# Fitting a nanobody to a DNA repair methyltransferase

A glutamate on a target loop accepts hydrogen bonds from three consecutive residues of the starting nanobody. It belongs to methylated-DNA--[protein]-cysteine S-methyltransferase from Nitrososphaerota. All structures and binding changes here come from a computer model's assessment of each variant, not from measurements.

Target sequence: MKYLYLIFYHMKRQLKASDVYDILVRIPEGKVTTYGDIAKALGHPRASRAVGRILNSNPNPIIVPCHRVVMSNGSIGGYAFGKARKKGLLKKEGLRFMGDNMLHDFAGCRANLVKLS

Starting nanobody: QVQLVESGGGVVQPGRSLRLSCAASGFTFRNYGMGWYRQAPGKQRELVASISSTGVNKNYADSVKGRFTISRDNSKNTMYLQMNSLKPEDTAVYYCAKGVIRRSGRYKLYWGQGTQVTVSS

Co-folded model of the target and the binder:
């Protein structure tokens, strides 16, 4: 049944919050990842906004470190508890900033999601 | 084999203090963020406090902020919850938890057995 395969295919590709959180718990202190890297790793390379919405609803802050997810250009982006809180958390973890909310040495602190798996 | 063993619960009067401990074994404790959760009868389990793997970042529920302090000693594989100014509404079973990465890639918290805290006159 051609229609059953299409329905099943779309259902299997659905982005789930638990999949996003599973990636996040592997990101160590002092490292960050991006919304796009998470989306790509989960097979949804164009779903960065959906990843952002899932992170904003995280019920387990700190244990699930959504504060370690930043923009692909090295800007910290938003956070459920505000940008100032996010910046404070990242600074305590050893990250530095070079101006308004831009990470210093972003390439050096960017986690490799393939190696973490 | 992962083990989380809570201790330090008891029955106390309002306004008193308790210190909970969570002894961890079977994993590299210093690599994981940890949390304290509680569940009162007939209610859902709720996050009370959480602490990052090194202890530099902490989070508290609004209902306990200023009264409870989470801490950890990575050399002893132990997490603590200092509970001051206890109220009857703090009565619950208290659980320590860590994040668990399953082989399927699905995130799940691993829970201890819990310790009962009862605050009553």
């Amino acid at each position: 049944m051609k229609y059953l395969y299409l329905i099943f295919y779309h259902m299997k590709r659905q982005l789930k919050a638990s999949d996003v959180y599973d990636i996040l718990v592997r990101i160590p202190e002092g490292k960050v990842t991006t919304y796009g890297d998470i989306a790509k790793a989960l097979g949804h390379p164009r779903a960065s906004r959906a990843v952002g919405r899932i992170l904003n609803s995280n019920p387990n802050p700190i244990i699930v470190p959504c504060h370690r997810v930043v923009m692909s250009n090295g800007s910290i982006g938003g956070y459920a508890f505000g940008k100032a809180r996010k910046k404070g958390l990242l600074k305590k973890e050893g990250l530095r900033f070079m101006g308004d909310n831009m990470l210093h040495d972003f390439a050096g602190c960017r986690a490799n999601l393939v190696k973490l798996s | 084999q992962v083990q989380l063993v809570e201790s330090g619960g008891g029955v106390v009067q309002p306004g008193r203090s308790l210190r909970l401990s969570c002894a961890a074994s079977g994993f590299t404790f210093r690599n994981y963020g940890m949390g304290w959760y509680r569940q009162a009868p007939g209610k859902q389990r709720e996050l009370v406090a959480s602490i990052s793997s090194t202890g530099v970042n902490k989070n508290y529920a609004d209902s306990v902020k200023g009264r409870f302090t989470i801490s950890r000693d990575n050399s002893k594989n132990t997490m603590y919850l200092q509970m001051n100014s206890l109220k009857p509404e703090d009565t619950a079973v208290y659980y320590c938890a860590k994040g668990v990465i399953r082989r399927s890639g699905r995130y799940k918290l691993y829970w201890g057995q819990g310790t009962q805290v009862t605050v009553s006159s």

Numbering runs sequentially along each chain, without an antibody scheme. The glutamate is target E29, met by CDR2, the second of the nanobody's three binding loops. CDR3 lies against the target helix spanning S18 to R26, while framework and CDR2 residues cover the target loop around P61 and I63. Every mutation is in the binder, and each variant is built on and compared with the running best.

## The helix face and the I63 loop

What does N31S/Y107F do? N31 has no stable target contact; Y107 rests on target Y21, D22, V25 and V64, its backbone hydrogen-bonded to D22.

Prediction: The variant comes out ahead and becomes the running best. F107 keeps the packing without the hydrogen bond, and S31 remains unengaged. Phenylalanine may suit this partly nonpolar patch, though neither mutation is tested alone.

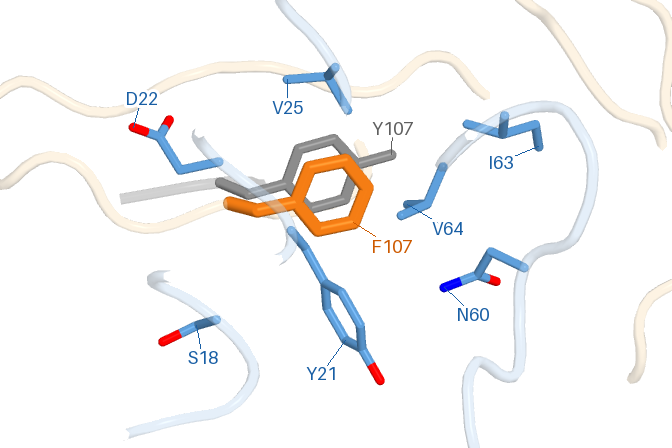
Y107F near target Y21, D22, V25 and V64, with the old side chain gray, the new one orange and target residues blue. The close-ups each come from a single predicted structure, whose polar contacts are dashed; a bond that most other predictions lack is treated as absent in the text.

How does G33K/G99E/L109F fare? All three original residues graze target I63, and L109 also brushes N60.

Prediction: Predicted binding is far weaker, and the model finds no reliable arrangement. Long, charged side chains probably fit poorly where glycines face a hydrophobic isoleucine.

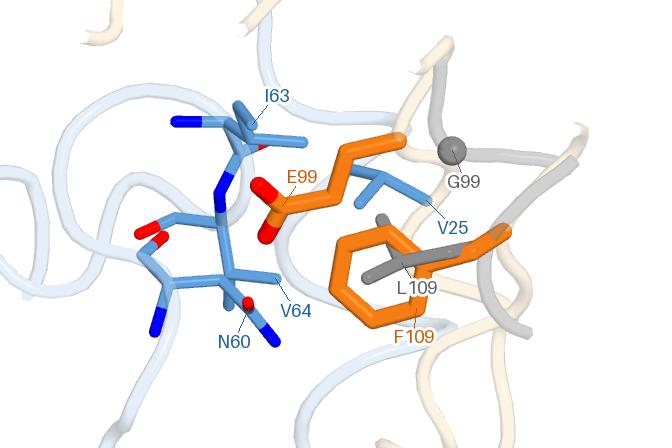
L109F and G99E overlaid on the earlier design's pose, near target V25, N60 and I63.

## Around E29 and the neighboring loops

What follows from S52M/V56Y/R106N? S52 hydrogen-bonds to target E29, V56 leans on target K92, and R106 sits near the similarly charged target K16.

Prediction: This set falls far behind, with no dependable placement. Methionine cannot replace serine's hydrogen bond, and the added bulk may crowd CDR2.

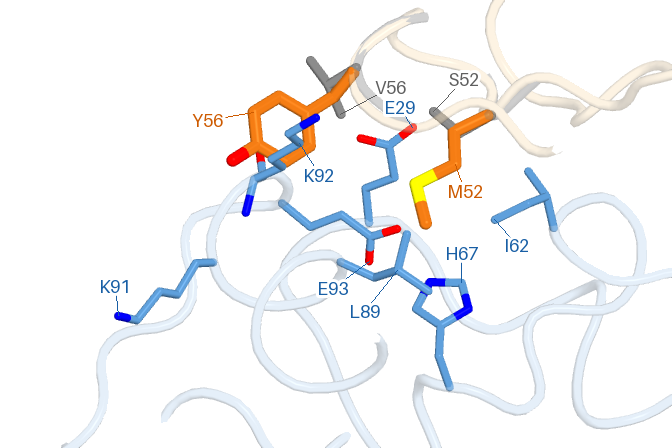
V56Y and S52M overlaid on the earlier design's pose, near target E29 and K92.

What about S53T/V56T/G105L? S53 bonds to target E29 through backbone and side chain, V56 contacts target K92, and G105 skims target S18, D19 and D22.

Prediction: The mutations are predicted to destabilize the complex. T56 gains a hydrogen bond to E29, but T53 only grazes that glutamate, and L105 hardly reaches D22. The new bond apparently fails to repay the lost contacts.

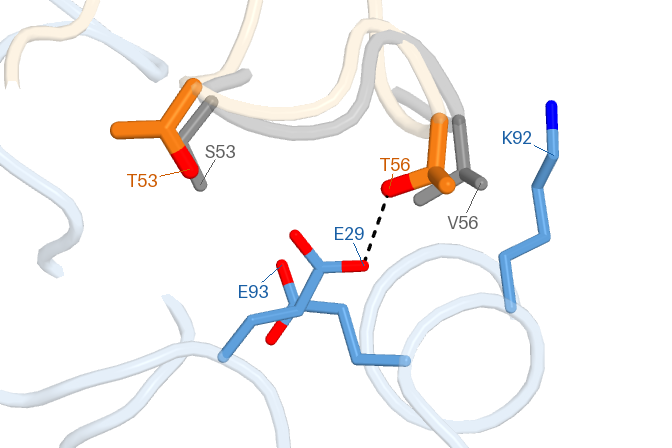
V56T and S53T with target E29, K92 and E93.

Does T54R/L109M change anything? T54 lies against target E29, hydrogen-bonding through backbone and hydroxyl; L109 lightly touches target N60 and I63.

Prediction: Predicted binding is about the same, so the running best stands. R54 retains the backbone bond and packing, while M109 settles on I63. The hydroxyl at 54 seems dispensable, unless methionine offsets its loss.

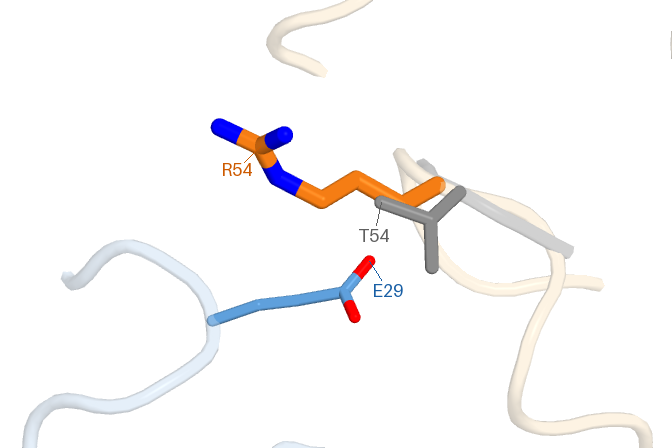
T54R beside target E29.

Where does G33W/G35W/K58M land? Both glycines just reach target I63, and K58's backbone bonds to target R85.

Prediction: It lands far behind, without a trustworthy structure. Two tryptophans probably need more room than the target loop leaves.

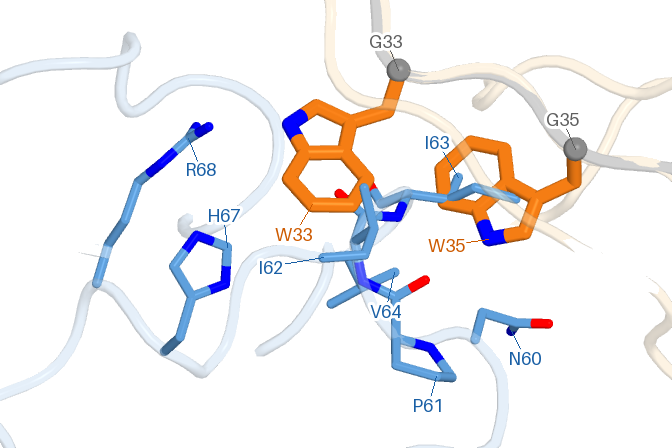
G33W and G35W overlaid on the earlier design's pose, near target I62, I63 and H67.

How does the complex respond to G35A/T54L/N57T? G35 grazes target I63, and T54 bonds to target E29. N57 packs against target L89 and K92, hydrogen-bonding to E93 and the L89 backbone.

Prediction: Much weaker binding is predicted, and the geometry is uncertain. Threonine may be too short to reproduce asparagine's network, although the other mutations could contribute.

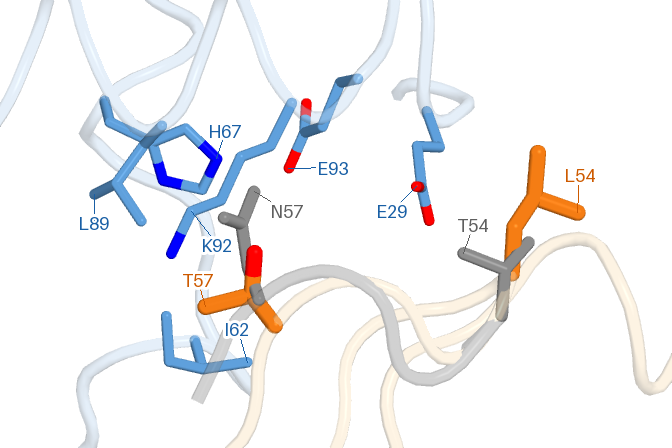
N57T and T54L with target E29, L89, K92 and E93.

What happens with S52D/T54S/R106T? S52 and T54 both bond to target E29, while R106 lies near target K16.

Prediction: The variant comes out behind. D52 brings negative charge close to target E29 and E93, and binder S53 loses both bonds to E29. S54 keeps a side-chain bond there, and T106 brushes target D22. Repulsion between carboxylates is the likeliest cause.

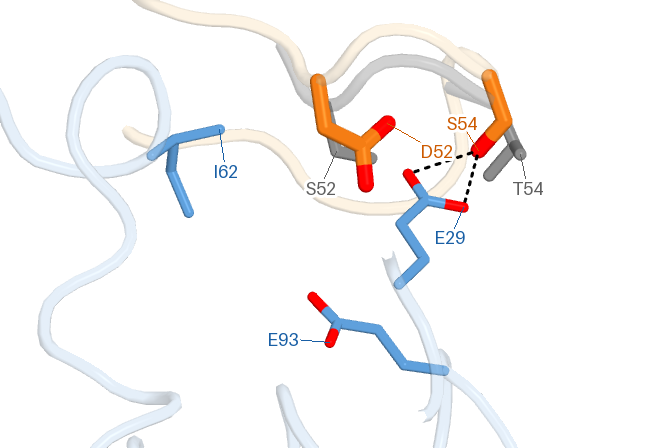
S52D and T54S with target E29 and E93.

What is the effect of N59P/G105Y? N59 rests on target P61; G105 has only glancing contact with target S18, D19 and D22.

Prediction: The pair is predicted to destabilize the complex greatly. P59 meets target I62, and Y105's backbone bonds to S18. Binder S50 shifts from target I63 to I62, V56 gains contact with target E93, and K58 loses its bond to target R85. Proline's constrained backbone may distort CDR2.

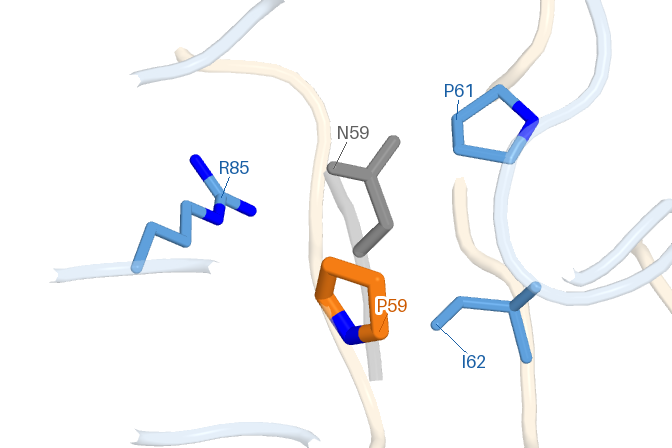
N59P with target P61, I62 and R85.

How does G33E/S52Y/T54N compare? G33 skims target I63, and the hydroxyls of S52 and T54 bond to target E29.

Prediction: Predicted binding is much weaker, with no convincing placement. An extra acid near this acidic region, or a large ring replacing serine, could be responsible.

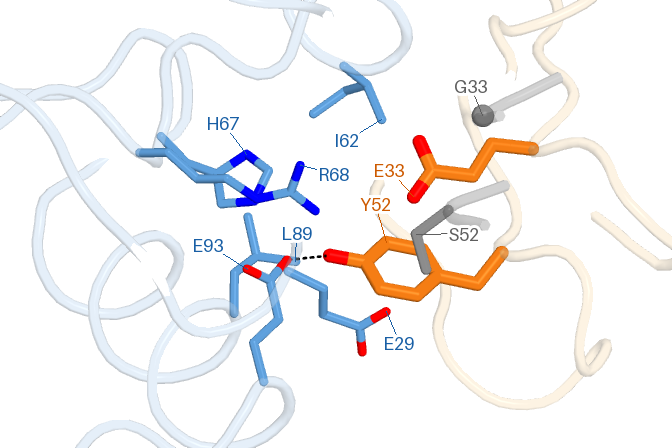
S52Y and G33E with target E29, I62 and E93.

## CDR3 on the helix, CDR2 alongside

What comes of I101V/R106T/K108R? I101 packs against target D22, V25 and R26, R106 neighbors target K16, and K108 makes no lasting contact.

Prediction: These mutations are predicted to stabilize the complex and are carried forward. V101 keeps V25 and R26, T106 grazes target S18 and D22, and R108 stays unengaged. Binder F107 gains a backbone-to-backbone hydrogen bond with S18. Removing the positive charge near K16 may let CDR3 settle closer.

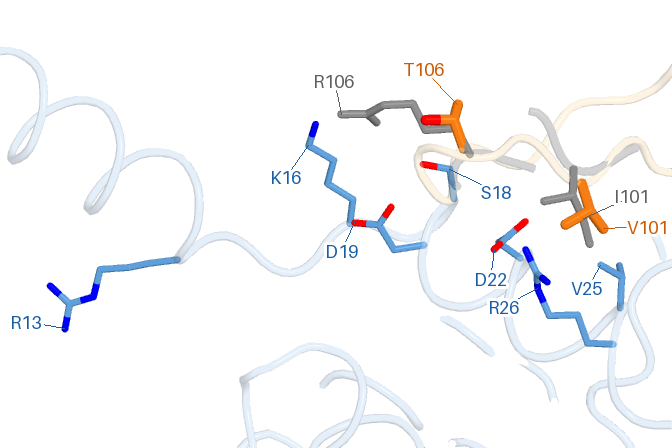
I101V and R106T with target K16, S18, D22, V25 and R26.

What does G33A/T54S/K58T bring? G33 brushes target I63, T54 bonds to and rests on target E29, and K58's backbone bonds to target R85.

Prediction: Predicted binding is stronger, making this the running best. A33 packs against I63, while S54 and T58 preserve their predecessors' hydrogen bonds. Alanine's methyl plausibly fills a small hydrophobic gap, though its contribution is not isolated.

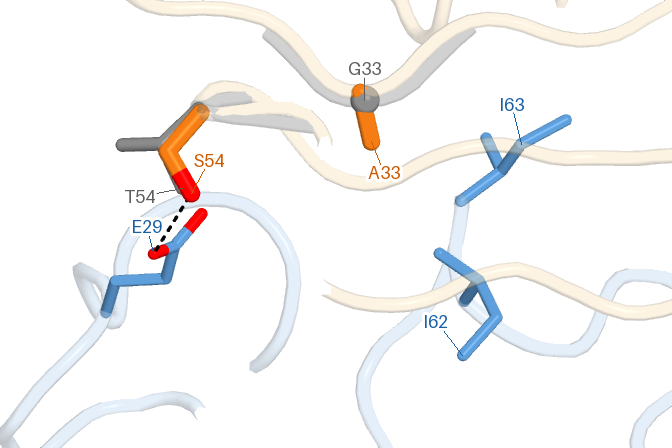
T54S and G33A with target E29, I62 and I63.

How does S54G/R102Y turn out? S54 holds target E29 through backbone and hydroxyl; R102 lightly touches target D22 and R26.

Prediction: It comes out behind. G54 only grazes E29, binder S53 loses its bonds to that glutamate, and Y102 finds no stable partner. Since arginine at 54 is tolerated, glycine's flexibility is a likelier explanation than the missing hydroxyl.

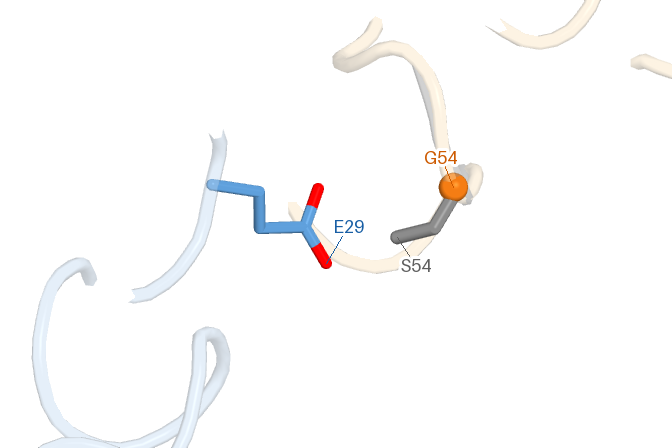
S54G beside target E29.

What results from V101I/T106P/F107Y? V101 contacts target V25 and R26, T106 skims target S18 and D22, and F107 covers target S18, Y21, D22, V25 and V64.

Prediction: Weaker binding is predicted. I101 packs against R26 alone, P106 brushes S18, and Y107 keeps the ring's packing partners except D22. Two mutations undo substitutions from earlier gains, which fits a preference for valine and phenylalanine, but proline could also strain the loop.

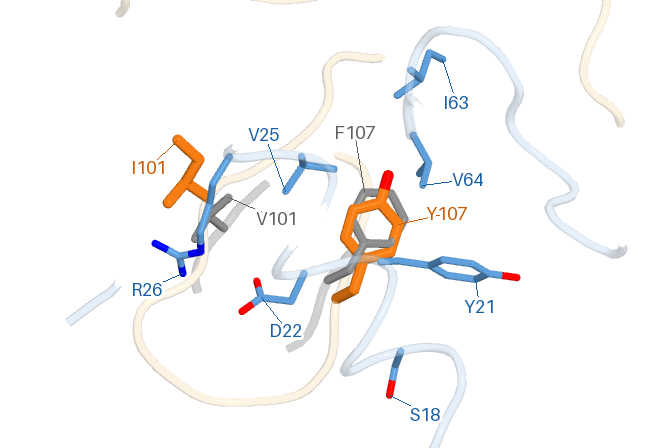
F107Y and V101I with target Y21, D22, V25 and R26.

## The surface around P61, I63 and V25

Which way does T58Q/N59R/L109F go? T58's backbone bonds to target R85, N59 sits on target P61, and L109 grazes target N60 and I63.

Prediction: The variant finishes far behind. R59 packs against target P61 and F81, F109 against N60 and I63, and binder S50 gains target I62. However, Q58 loses R85, binder L47 leaves P61, and F107 loses target D22. The larger side chains may push the nanobody out of position.

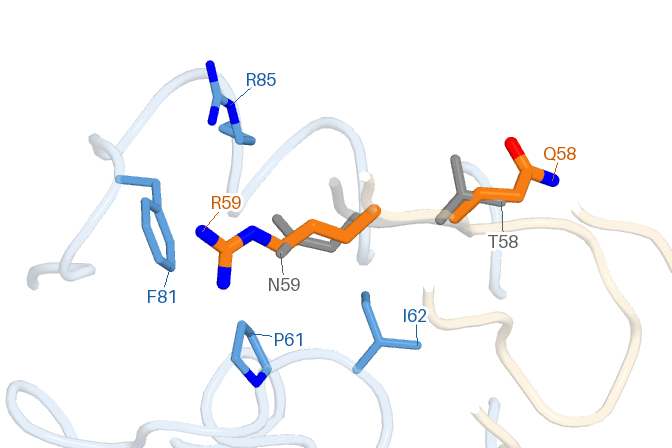
N59R and T58Q with target P61, F81 and R85.

What does G99A do alone? G99 makes only faint contact with target I63.

Prediction: Alanine is predicted to stabilize the complex and joins the running best. A99 packs against target V25, R102's backbone bonds to target R26, and T106 settles on target S18, although S53 loses its backbone bond to target E29. The gain belongs to one added methyl, which probably fills a gap and steadies CDR3.

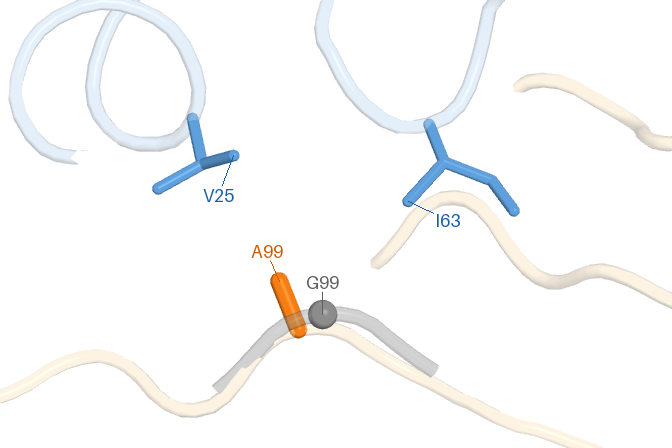
G99A with target V25 and I63.

How does V56W/T58F/V101E perform? V56 leans on target K92, T58's backbone bonds to target R85, and V101 now rests on target R26.

Prediction: Predicted binding drops sharply, leaving no reliable structure. Glutamate might seem a natural partner for arginine, but it sacrifices nonpolar packing, and the two aromatic rings may crowd CDR2.

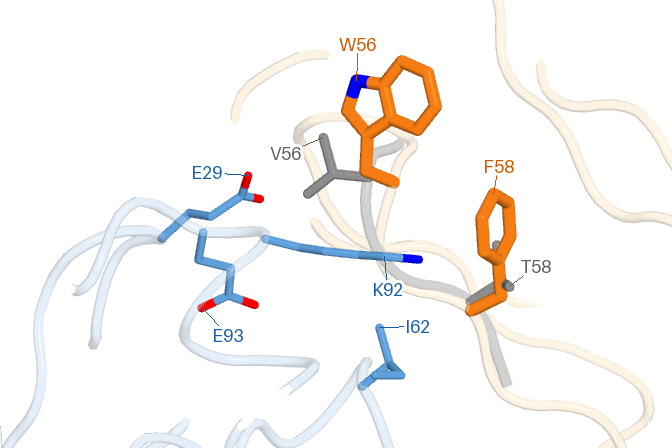
V56W and T58F overlaid on the earlier design's pose, near target K92 and E93.

What about A33V/G35P/R103K? A33 now packs against target I62, G35 grazes target I63, and R103 brushes target R26 and S117.

Prediction: This combination comes out far behind, its placement uncertain. Valine may overfill the space alanine occupies, and proline may disrupt the strand at 35.

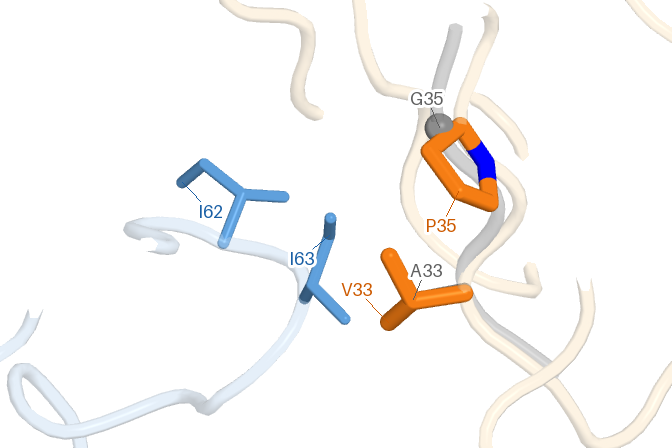
A33V and G35P with target I62 and I63.

## The whole interface

The overall best design carries N31S/G33A/T54S/K58T/G99A/I101V/R106T/Y107F/K108R. Its interface is confidently modelled, and its predicted binding is far stronger than the starting nanobody's.

Final sequence: QVQLVESGGGVVQPGRSLRLSCAASGFTFRSYAMGWYRQAPGKQRELVASISSSGVNTNYADSVKGRFTISRDNSKNTMYLQMNSLKPEDTAVYYCAKAVVRRSGTFRLYWGQGTQVTVSS

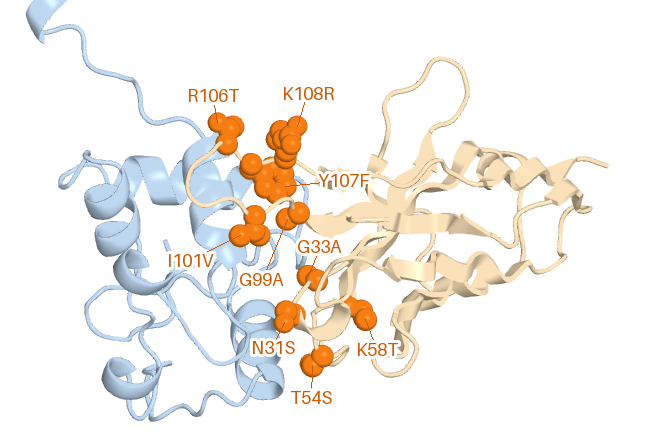
The final complex, target pale blue and binder pale orange, with side chains that differ from the start as orange spheres.

Along the target helix, the predictions favor phenylalanine at binder 107 over target Y21, D22, V25 and nearby V64, valine at 101 against target R26, and neutral threonine at 106 beside target S18. Binder positions 33 and 99 suit alanine, just large enough to reach target I62 and V25 respectively. Only G99A is tested alone, so the other preferences are less certain.

At target E29, the predictions favor small, neutral hydrogen-bond donors, with binder S53 and S54 supplying the final bonds. They also favor preserving binder N57 against target L89, K92 and E93, compact V56 on target K92, and the backbone bond from 58 to target R85. Binder Y37, L47, S50 and N59 provide hydrogen bonds and packing along the target loop from N60 to I63.

The predictions disfavor variants with bulk or charge at binder 33 and 99, acid or bulk at 52, aromatic rings at 56, glycine at 54, and replacements for G35 or N59. Overall, they favor small, uncharged adjustments that improve packing while keeping the main polar contacts in place.